# Designing a minibinder against a DUF1854 domain-containing protein

The target is a DUF1854 domain-containing protein from Verrucomicrobiota.

Target sequence: MSTTPPPDISFEQDALGRLILIAPGGTRHVNVHPAKMFPLTEKDHWISIQSENSREILCVEDPQTLPEPSRSLLLGALARRDFVPIIQVIHRIVRMADGHQWHVTTDRGDTTFEVETDESIQNLGHGRLVIVDRRNTRYLIPSVPSLDRVSKRKLEHYY

Starting binder sequence: SFLKKMEEVAELLKNDKEGREEMLKWLDSAEGQMTIYEYKDNPEAKKIYEEQLKKIKEKILKKQ

The two are predicted to dock like this:
């Protein structure tokens, strides 16, 4: 019954910036991850609050029903979850003993990340790649043909 | 038609935790992430997302 009164929950943020859920009854869940069920809508409705193991603890139908500071903390964490870097330039890919290290420019800035296996470079066809780093962060290449010639050449051996 | 399909799935997901977890698993996948990125400008991405909604709907309905 999604129309029931909102559960008596609250959110806190620890010194490391991790979101903490205080569930009904007072149980604390450290480092929870909010995820929007319907990311293509403008409303921030149906927010699943997931544990570190990607198991749902509970779902918040409408964050606007939460008092401050919980509302702002939840919505802020949700906005950070939507951050998936788009790779624009590949400067270097350096072979390592157990993977390779990528030095790239993204739409969110320059970054360096490590990739464990070739299977972490996922080819979705039509020039679309998703790279998953060792920390399980995803980077998108929406169009390999749109990359500069040097970046395209560095990719030829990996997909 | 997309909004209608989304609303049908949302209603089914209201009380189906397993369905919500399955949907979020797809949204977090490589295909899901690229589809969400491309949705606005790519008709193929629209088809992929609608097909995922259909798959979830069918899974929920078969359990009943």
């Amino acid at each position: 019954m999604s129309t029931t009164p909102p559960p008596d929950i609250s959110f806190e943020q620890d010194a490391l910036g991790r979101l903490i859920l205080i569930a009904p009854g007072g149980t604390r869940h450290v480092n929870v991850h909010p995820a929007k069920m319907f990311p293509l809508t403008e409303k921030d409705h149906w927010i699943s609050i997931q544990s570190e193991n990607s198991r749902e603890i509970l779902c918040v139908e409408d964050p606007q029903t939460l008092p401050e500071p919980s509302r702002s903390l939840l919505l802020g964490a949700l906005a950070r979850r939507d951050f998936v870097p788009i790779i624009q330039v590949i400067h270097r890919i350096v072979r390592m003993a157990d993977g390779h290290q990528w030095h790239v420019t993204t739409d969110r800035g320059d970054t360096t990340f490590e990739v464990e296996t070739d299977e972490s470079i996922q080819n979705l066809g039509h020039g679309r790649l998703v790279i998953v780093d060792r920390r399980n962060t995803r980077y998108l290449i929406p169009s390999v043909p749109s990359l500069d010639r040097v970046s395209k050449r560095k990719l030829e051996h990996y997909y | 038609s997309f909004l209608k399909k989304m609303e049908e799935v949302a209603e089914l997901l209201k009380n189906d935790k397993e369905g919500r977890e399955e949907m979020l698993k797809w949204l977090d996948s490589a295909e899901g992430q690229m589809t969400i990125y491309e949705y606005k400008d790519n008709p193929e991405a629209k088809k992929i997302y609608e097909e995922q909604l259909k798959k979830i709907k069918e899974k929920i309905l078969k359990k009943q």

All structures and binding effects here are computed predictions, not experimental measurements.

## Trial 1: M23Q and Y39E

What happens when the binder's M23, in helix 2, and Y39, in helix 3, both become more polar?

Prediction: The pair is computed to be unfavorable, so the starting design remains the baseline. Q23 still lies against target M37 and E39 against target L40, while binder K14 gains a salt bridge to target E61. Polar side chains probably suit these greasy partners less well, though either mutation could be responsible.

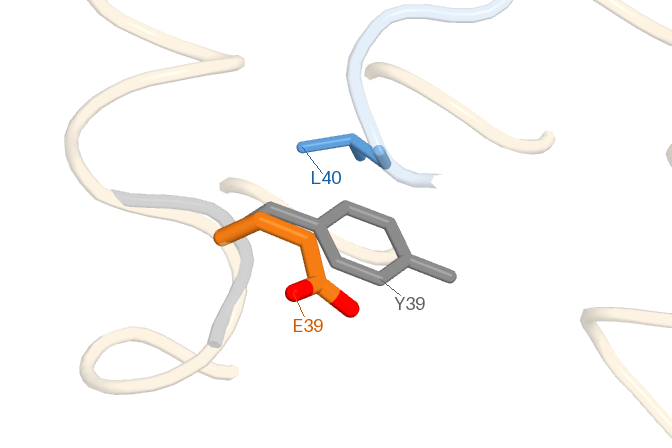
Y39E beside target L40, with the old side chain gray, the new one orange and target residues blue. Dashes in these pictures mark polar contacts in a single prediction; the description keeps to bonds found in a majority of the models.

## Trial 2: S29R and I36L

How does the binder fare with arginine at loop position 29 and leucine at 36 in helix 3?

Prediction: Predicted binding is weaker, and neither mutation is kept. Position 29 has no lasting contact with the target before or after. L36 meets target P39 and L40 as I36 does, and binder Q33 gains contact with target V84. These contacts do not explain the decline.

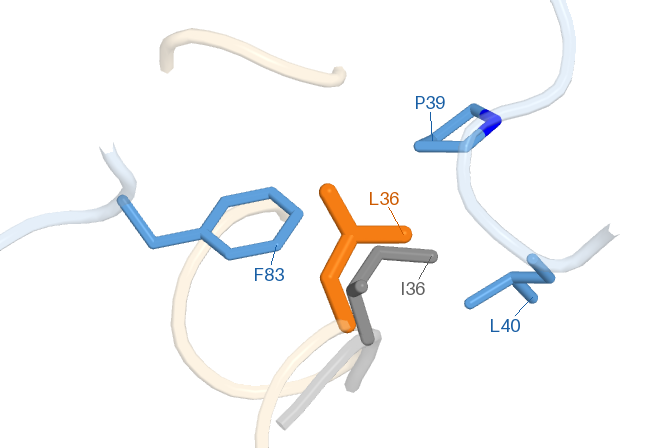
I36L with target P39, L40 and F83.

## Trial 3: E31Q

Does removing the negative charge at position 31, in the binder's helix 3, matter?

Prediction: E31Q is predicted to be tolerated, leaving the baseline unchanged. E31 only grazes target L124, and Q31 grazes both L124 and R128. The position seems too peripheral for its charge to count for much.

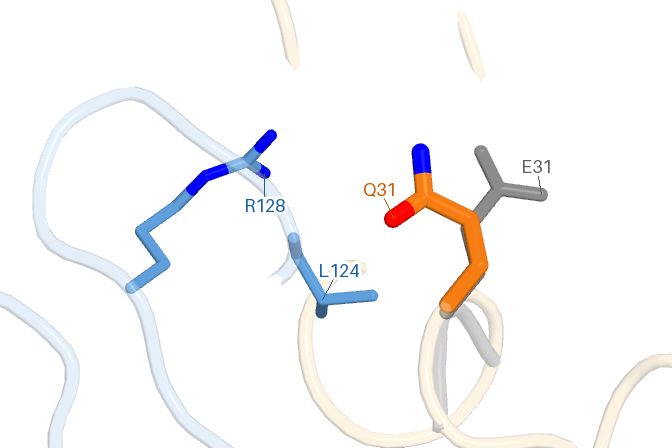
E31Q near target L124 and R128.

## Trial 4: M23W

What does a tryptophan do at position 23 in the binder's helix 2?

Prediction: M23W is predicted to be advantageous and enters the baseline. Where methionine simply rests against target M37, tryptophan forms a hydrogen bond to that residue's backbone. Binder E21 also gains contact with target R55. The indole ring plausibly suits this loop because it combines a broad nonpolar surface with a hydrogen-bond donor.

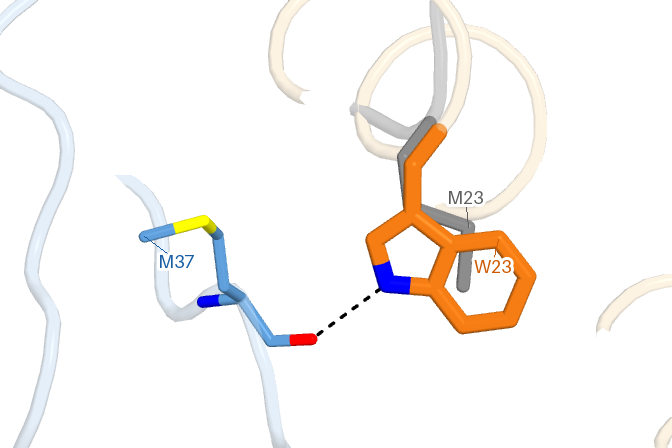
M23W beside target M37.

## Trial 5: K14V

What follows if K14, in the binder's helix 1, becomes a short, branched valine?

Prediction: The mutation is predicted to be damaging and is dropped. Lysine lies against target W46, whereas valine makes no persistent target contact. Binder V9 and I56 pick up contacts around target F38, but binder A10 loses F38 and Y39 loses L40. Position 14 appears to need length to reach the target.

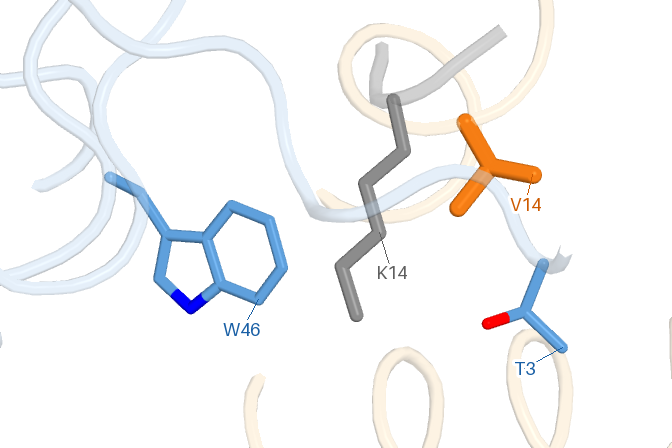
K14V with target T3 and W46.

## Trial 6: M6E and K14R

How does the binder respond to glutamate at 6 and arginine at 14, both in helix 1?

Prediction: Predicted binding is stronger, and both mutations join W23 in the baseline. R14 keeps the contact with target W46 and adds a salt bridge to target E61. E6 sits against target F38, where M6 only brushes T41. Binder W23 and I36 gain contact with target M37 and L40, respectively, while binder L13 loses F38.

Arginine can lie along an aromatic ring while pairing with an acid, which offers a reasonable explanation. The two mutations arrive together, however, so neither earns the credit alone.

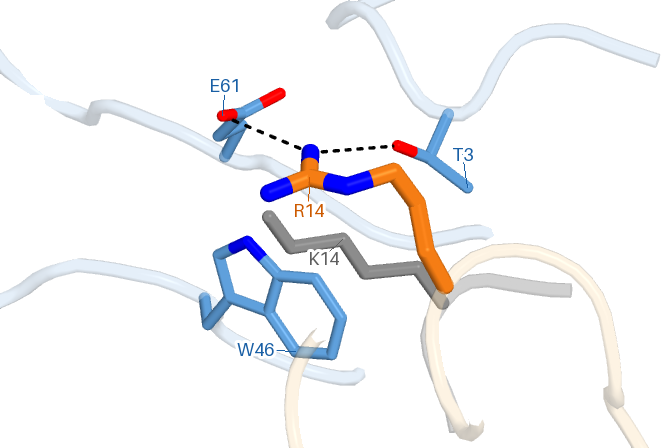
K14R with target T3, W46 and E61.

## Trial 7: E21P

What is the effect of proline at position 21, within the binder's helix 2?

Prediction: E21P is computed to be strongly unfavorable and is discarded. E21 touches target R55 and E56, with a salt bridge to the former and a hydrogen bond to the latter's backbone. Proline keeps none of this. Binder K17 also loses its hold on E56, and binder L24 leaves target A35. Proline lacks a backbone NH and may distort the helix, which would explain why its neighbors suffer too.

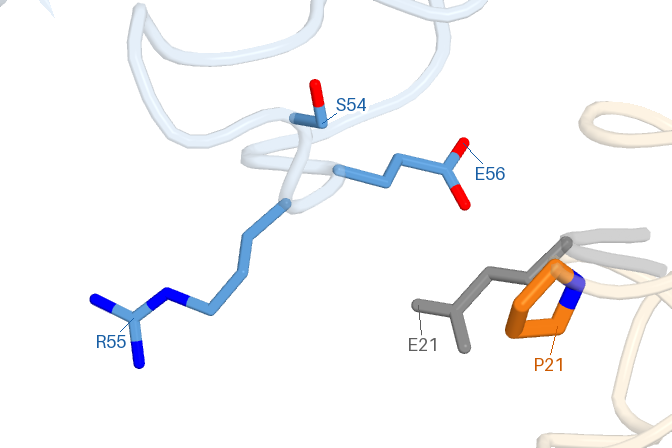
E21P with target S54, R55 and E56.

## Trial 8: F2L

Does it matter whether the binder's N-terminal loop carries phenylalanine or leucine at position 2?

Prediction: F2L is computed to be roughly neutral and is not adopted. F2 contacts target F38, while L2 contacts target L40 instead. Binder V9 gains F38 and E6 gains T41, as L24 loses target A35. This end of the binder seems able to settle against the same target loop in different ways.

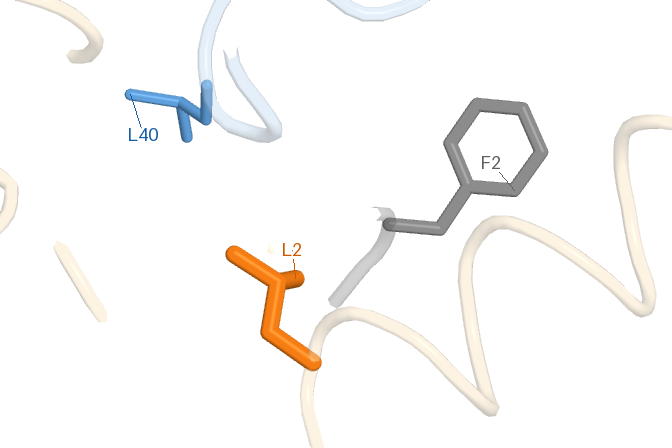
F2L near target L40, with the old binder superimposed on the new pose.

## Trial 9: E21D

What if the binder's position 21 keeps its negative charge on a shorter side chain?

Prediction: Predicted binding is about the same, and E21 stays. Aspartate gives up the salt bridge to target R55 and the hydrogen bond to the backbone of target E56, and sits near E56's like charge. The contacts do not explain why this costs so little. The result does suggest that proline's harm comes from more than the loss of glutamate's interactions.

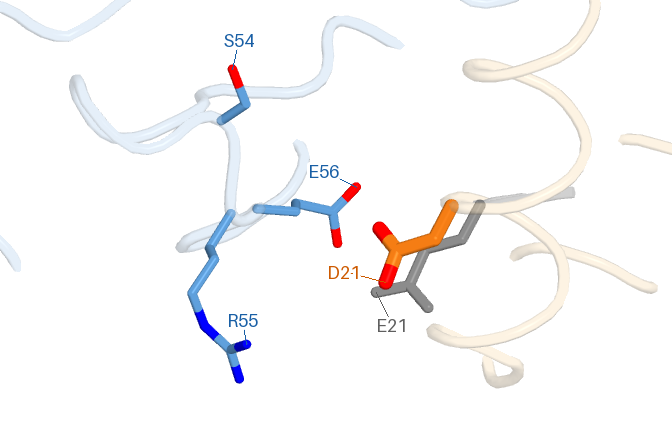
E21D with target S54, R55 and E56.

## Trial 10: N15K and M34Y

What comes of lysine at the binder's loop position 15 together with tyrosine at 34 in helix 3?

Prediction: The combination is predicted to be damaging, so the baseline stands. N15 only skims target M1 and T3, and K15 has no stable contact. M34 nestles among target L124, R128, L140 and P142, but Y34 retains only R128 and L140. Binder Y37 loses P142 as well. A rigid ring may fit here less well than flexible methionine, although N15K could contribute.

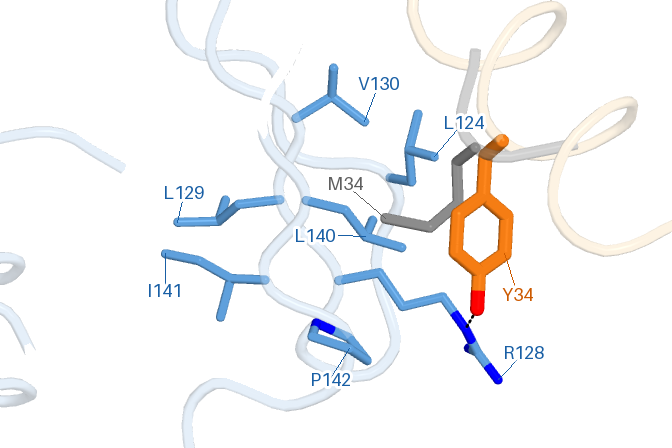
M34Y amid target L124, R128, V130, L140, P142 and their neighbors.

## Trial 11: M34V

How does valine, on its own, perform at the binder's position 34?

Prediction: M34V is computed to be unfavorable, and methionine is retained. Valine touches target L124, R128 and L140 but misses P142. Binder A30 loses target Q122, while binder R20 gains target C59. Both replacements of M34 lose P142, suggesting that a long, flexible nonpolar chain spans this patch best.

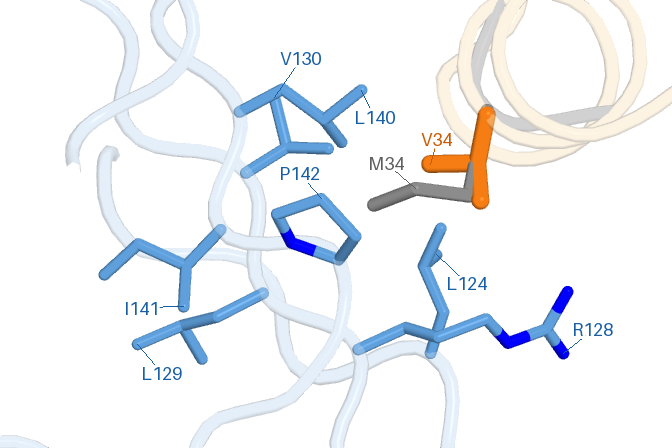
M34V amid target L124, R128, V130, L140, P142 and their neighbors.

## Trial 12: Y39L

What changes when leucine takes the place of Y39 in the binder's helix 3?

Prediction: The swap is predicted to be tolerated, with no update to the baseline. Leucine preserves the contact with target L40. Binder V9 and W23 gain target F38, while the bridge from binder R14 to target E61 and the contact from binder Y49 to L40 disappear. An aromatic ring seems unnecessary at 39, at least when another hydrophobic group replaces it.

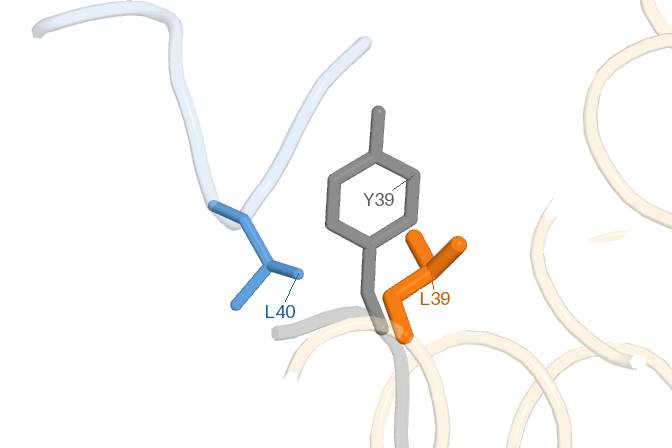
Y39L beside target L40.

## Trial 13: R20N

What happens when R20, in the binder's helix 2, becomes a small, neutral asparagine?

Prediction: Predicted binding is much weaker, and R20N is rejected. Arginine lies against target M37 and forms a salt bridge with target E56, while asparagine holds on to neither. The binder moves on the target, with K17 and E21 no longer resting against E56 and W23 no longer resting against M37. Arginine's reach and charge appear to anchor this helix.

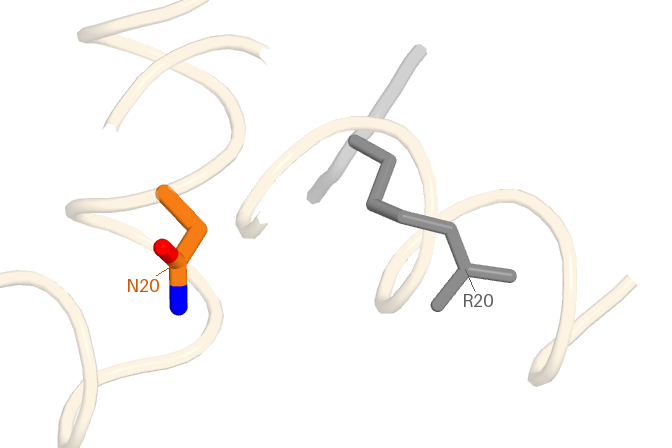
R20N, with the old binder superimposed on the new pose and no target residue near enough to draw.

## Trial 14: D28Q

What is the result of trading aspartate for glutamine at position 28 in the binder's helix 2?

Prediction: D28Q is computed to be favorable and is added to the baseline. Salt bridges to target R81 and R138 give way to a hydrogen bond with target Q50, while the backbone hydrogen bond to R138 survives. Binder V9, R20 and Q33 gain target F38, C59 and V84, respectively, and L24 loses A35.

A longer, neutral amide may fit better and cost less to shield from water. Salt bridges do not automatically make the better design.

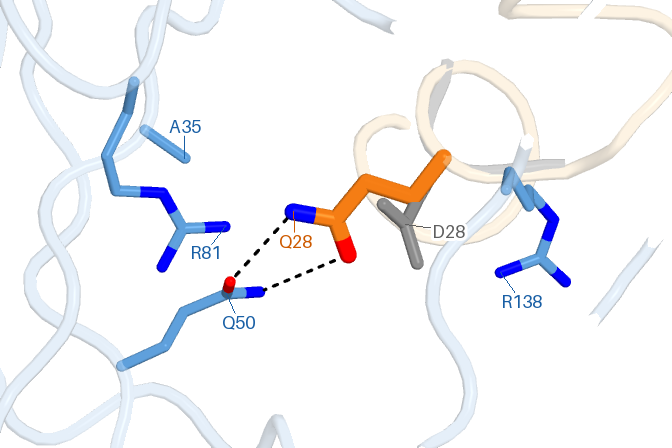
D28Q with target A35, Q50, R81 and R138.

## Trial 15: A10G and L24T

How does the binder fare with glycine at 10 in helix 1 and threonine at 24 in helix 2?

Prediction: Together they are predicted to be severely damaging, and neither is kept. A10 fits against target F38 and W46, whereas G10 merely grazes F38. Binder F2 and V9 lose F38 too, and F2 loses T41. T24 keeps leucine's contact with target M37 and adds A35 and a hydrogen bond to Q50. Losing alanine's methyl group may loosen helix 1, but both new residues are also poorer helix formers, so the cause remains uncertain.

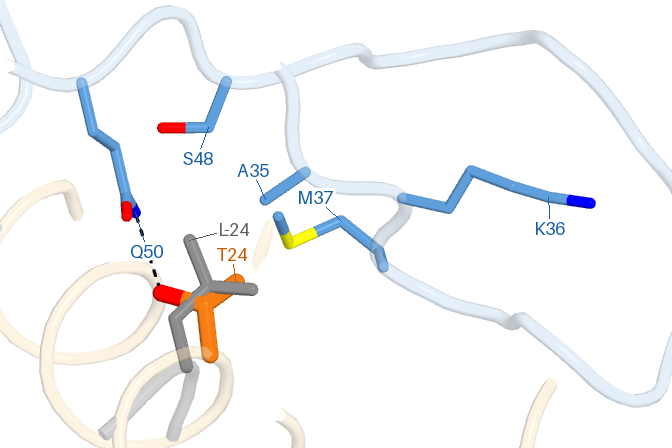
L24T with target A35, K36, M37, S48 and Q50.

## Trial 16: R20Y and A30V

What do tyrosine at 20 in helix 2 and valine at 30 in helix 3 do for the binder?

Prediction: The pair is computed to be highly unfavorable, and the baseline holds. Y20 touches target M37 and hydrogen-bonds to E56, but lacks arginine's salt bridge and its contact with C59. V30 meets target L124 in place of alanine's partners, Q122 and V130. Binder K17 lets go of E56, and target F38 exchanges binder F2 for W23. This agrees with a need for arginine at 20, though valine's added bulk may share the blame.

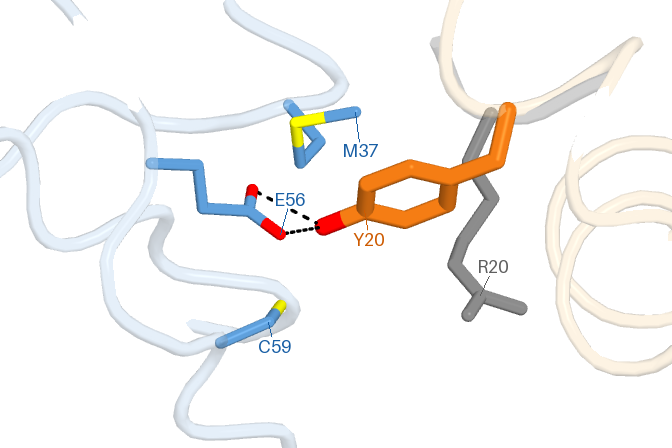
R20Y with target M37, E56 and C59, the old binder superimposed on the new pose.

## Trial 17: E21D

How does aspartate at the binder's position 21 behave now that the baseline includes Q28?

Prediction: E21D is again predicted to be tolerated and is not carried forward. As before, glutamate's links to target R55 and E56 vanish, leaving aspartate near E56's negative charge. Binder Q28 also loses its backbone hydrogen bond to target R138. The repeated result suggests that E21's interactions matter less than they appear to.

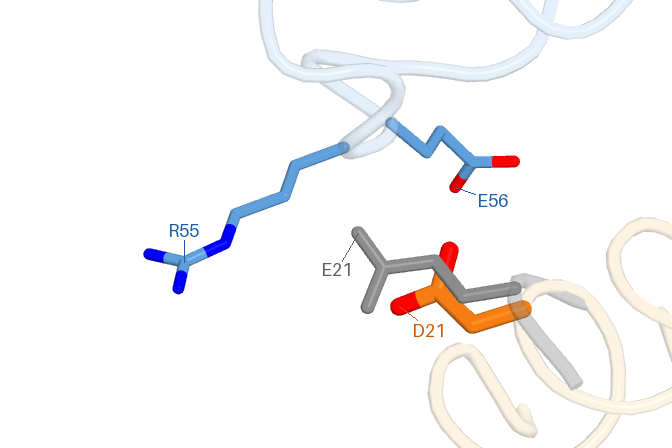
E21D with target R55 and E56.

## Trial 18: E6R

What does reversing the charge at position 6 in the binder's helix 1 do?

Prediction: Predicted binding is weaker, so E6 remains. R6 keeps target F38 and adds T41, and binder L24 regains target A35. However, binder F2 loses both F38 and T41, and V9 loses F38. The bulkier arginine may displace its neighbors from this loop.

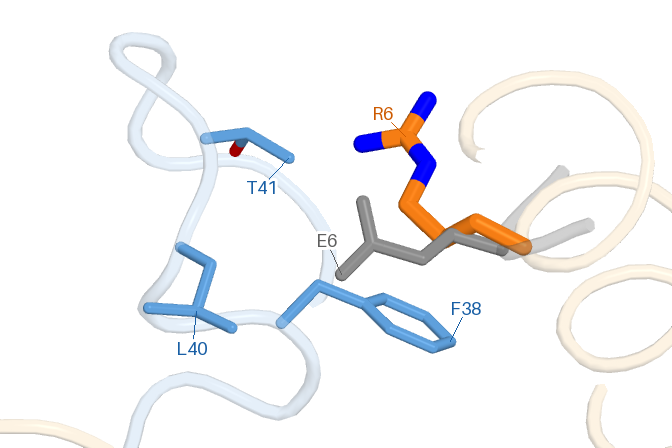
E6R with target F38, L40 and T41.

## The final design

The best design is the baseline from trial 14, carrying M6E, K14R, M23W and D28Q. Its predicted binding is far stronger than that of the starting design, and its interface is modelled with confidence.

Final binder sequence: SFLKKEEEVAELLRNDKEGREEWLKWLQSAEGQMTIYEYKDNPEAKKIYEEQLKKIKEKILKKQ

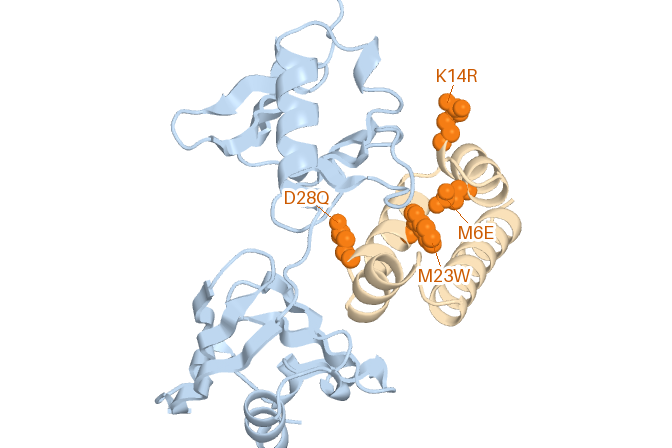
The final complex, with the target pale blue, the binder pale orange and side chains that differ from the start shown as orange spheres.

## What this target wants from a binder

The predictions favor mostly nonpolar cover for the target loop from M37 to T41. Binder F2, E6, V9 and A10 gather around F38, W23, L24 and L27 surround M37, and I36, Y39 and Y49 meet L40. Tryptophan at 23 adds a hydrogen bond to the target backbone, while leucine can substitute at 2 or 39. On the patch around target L140 and P142, the favored residue is a flexible methionine at 34, flanked by A30 and Y37.

Among polar residues, the predictions favor arginine at 20 to bridge target M37 and E56, and neutral glutamine at 28 to reach Q50. They favor a long basic side chain at 14, beside target W46 and E61, with arginine and E6 succeeding as a pair. Position 21 accepts either acid, and 31 accepts glutamate or glutamine.

They disfavor proline at 21, asparagine at 20, valine at 14 or 34, and arginine at 6. The pairs A10G with L24T and R20Y with A30V are especially unfavorable in the models, and M23Q with Y39E, S29R with I36L, and N15K with M34Y are also best avoided, though their individual effects are unresolved.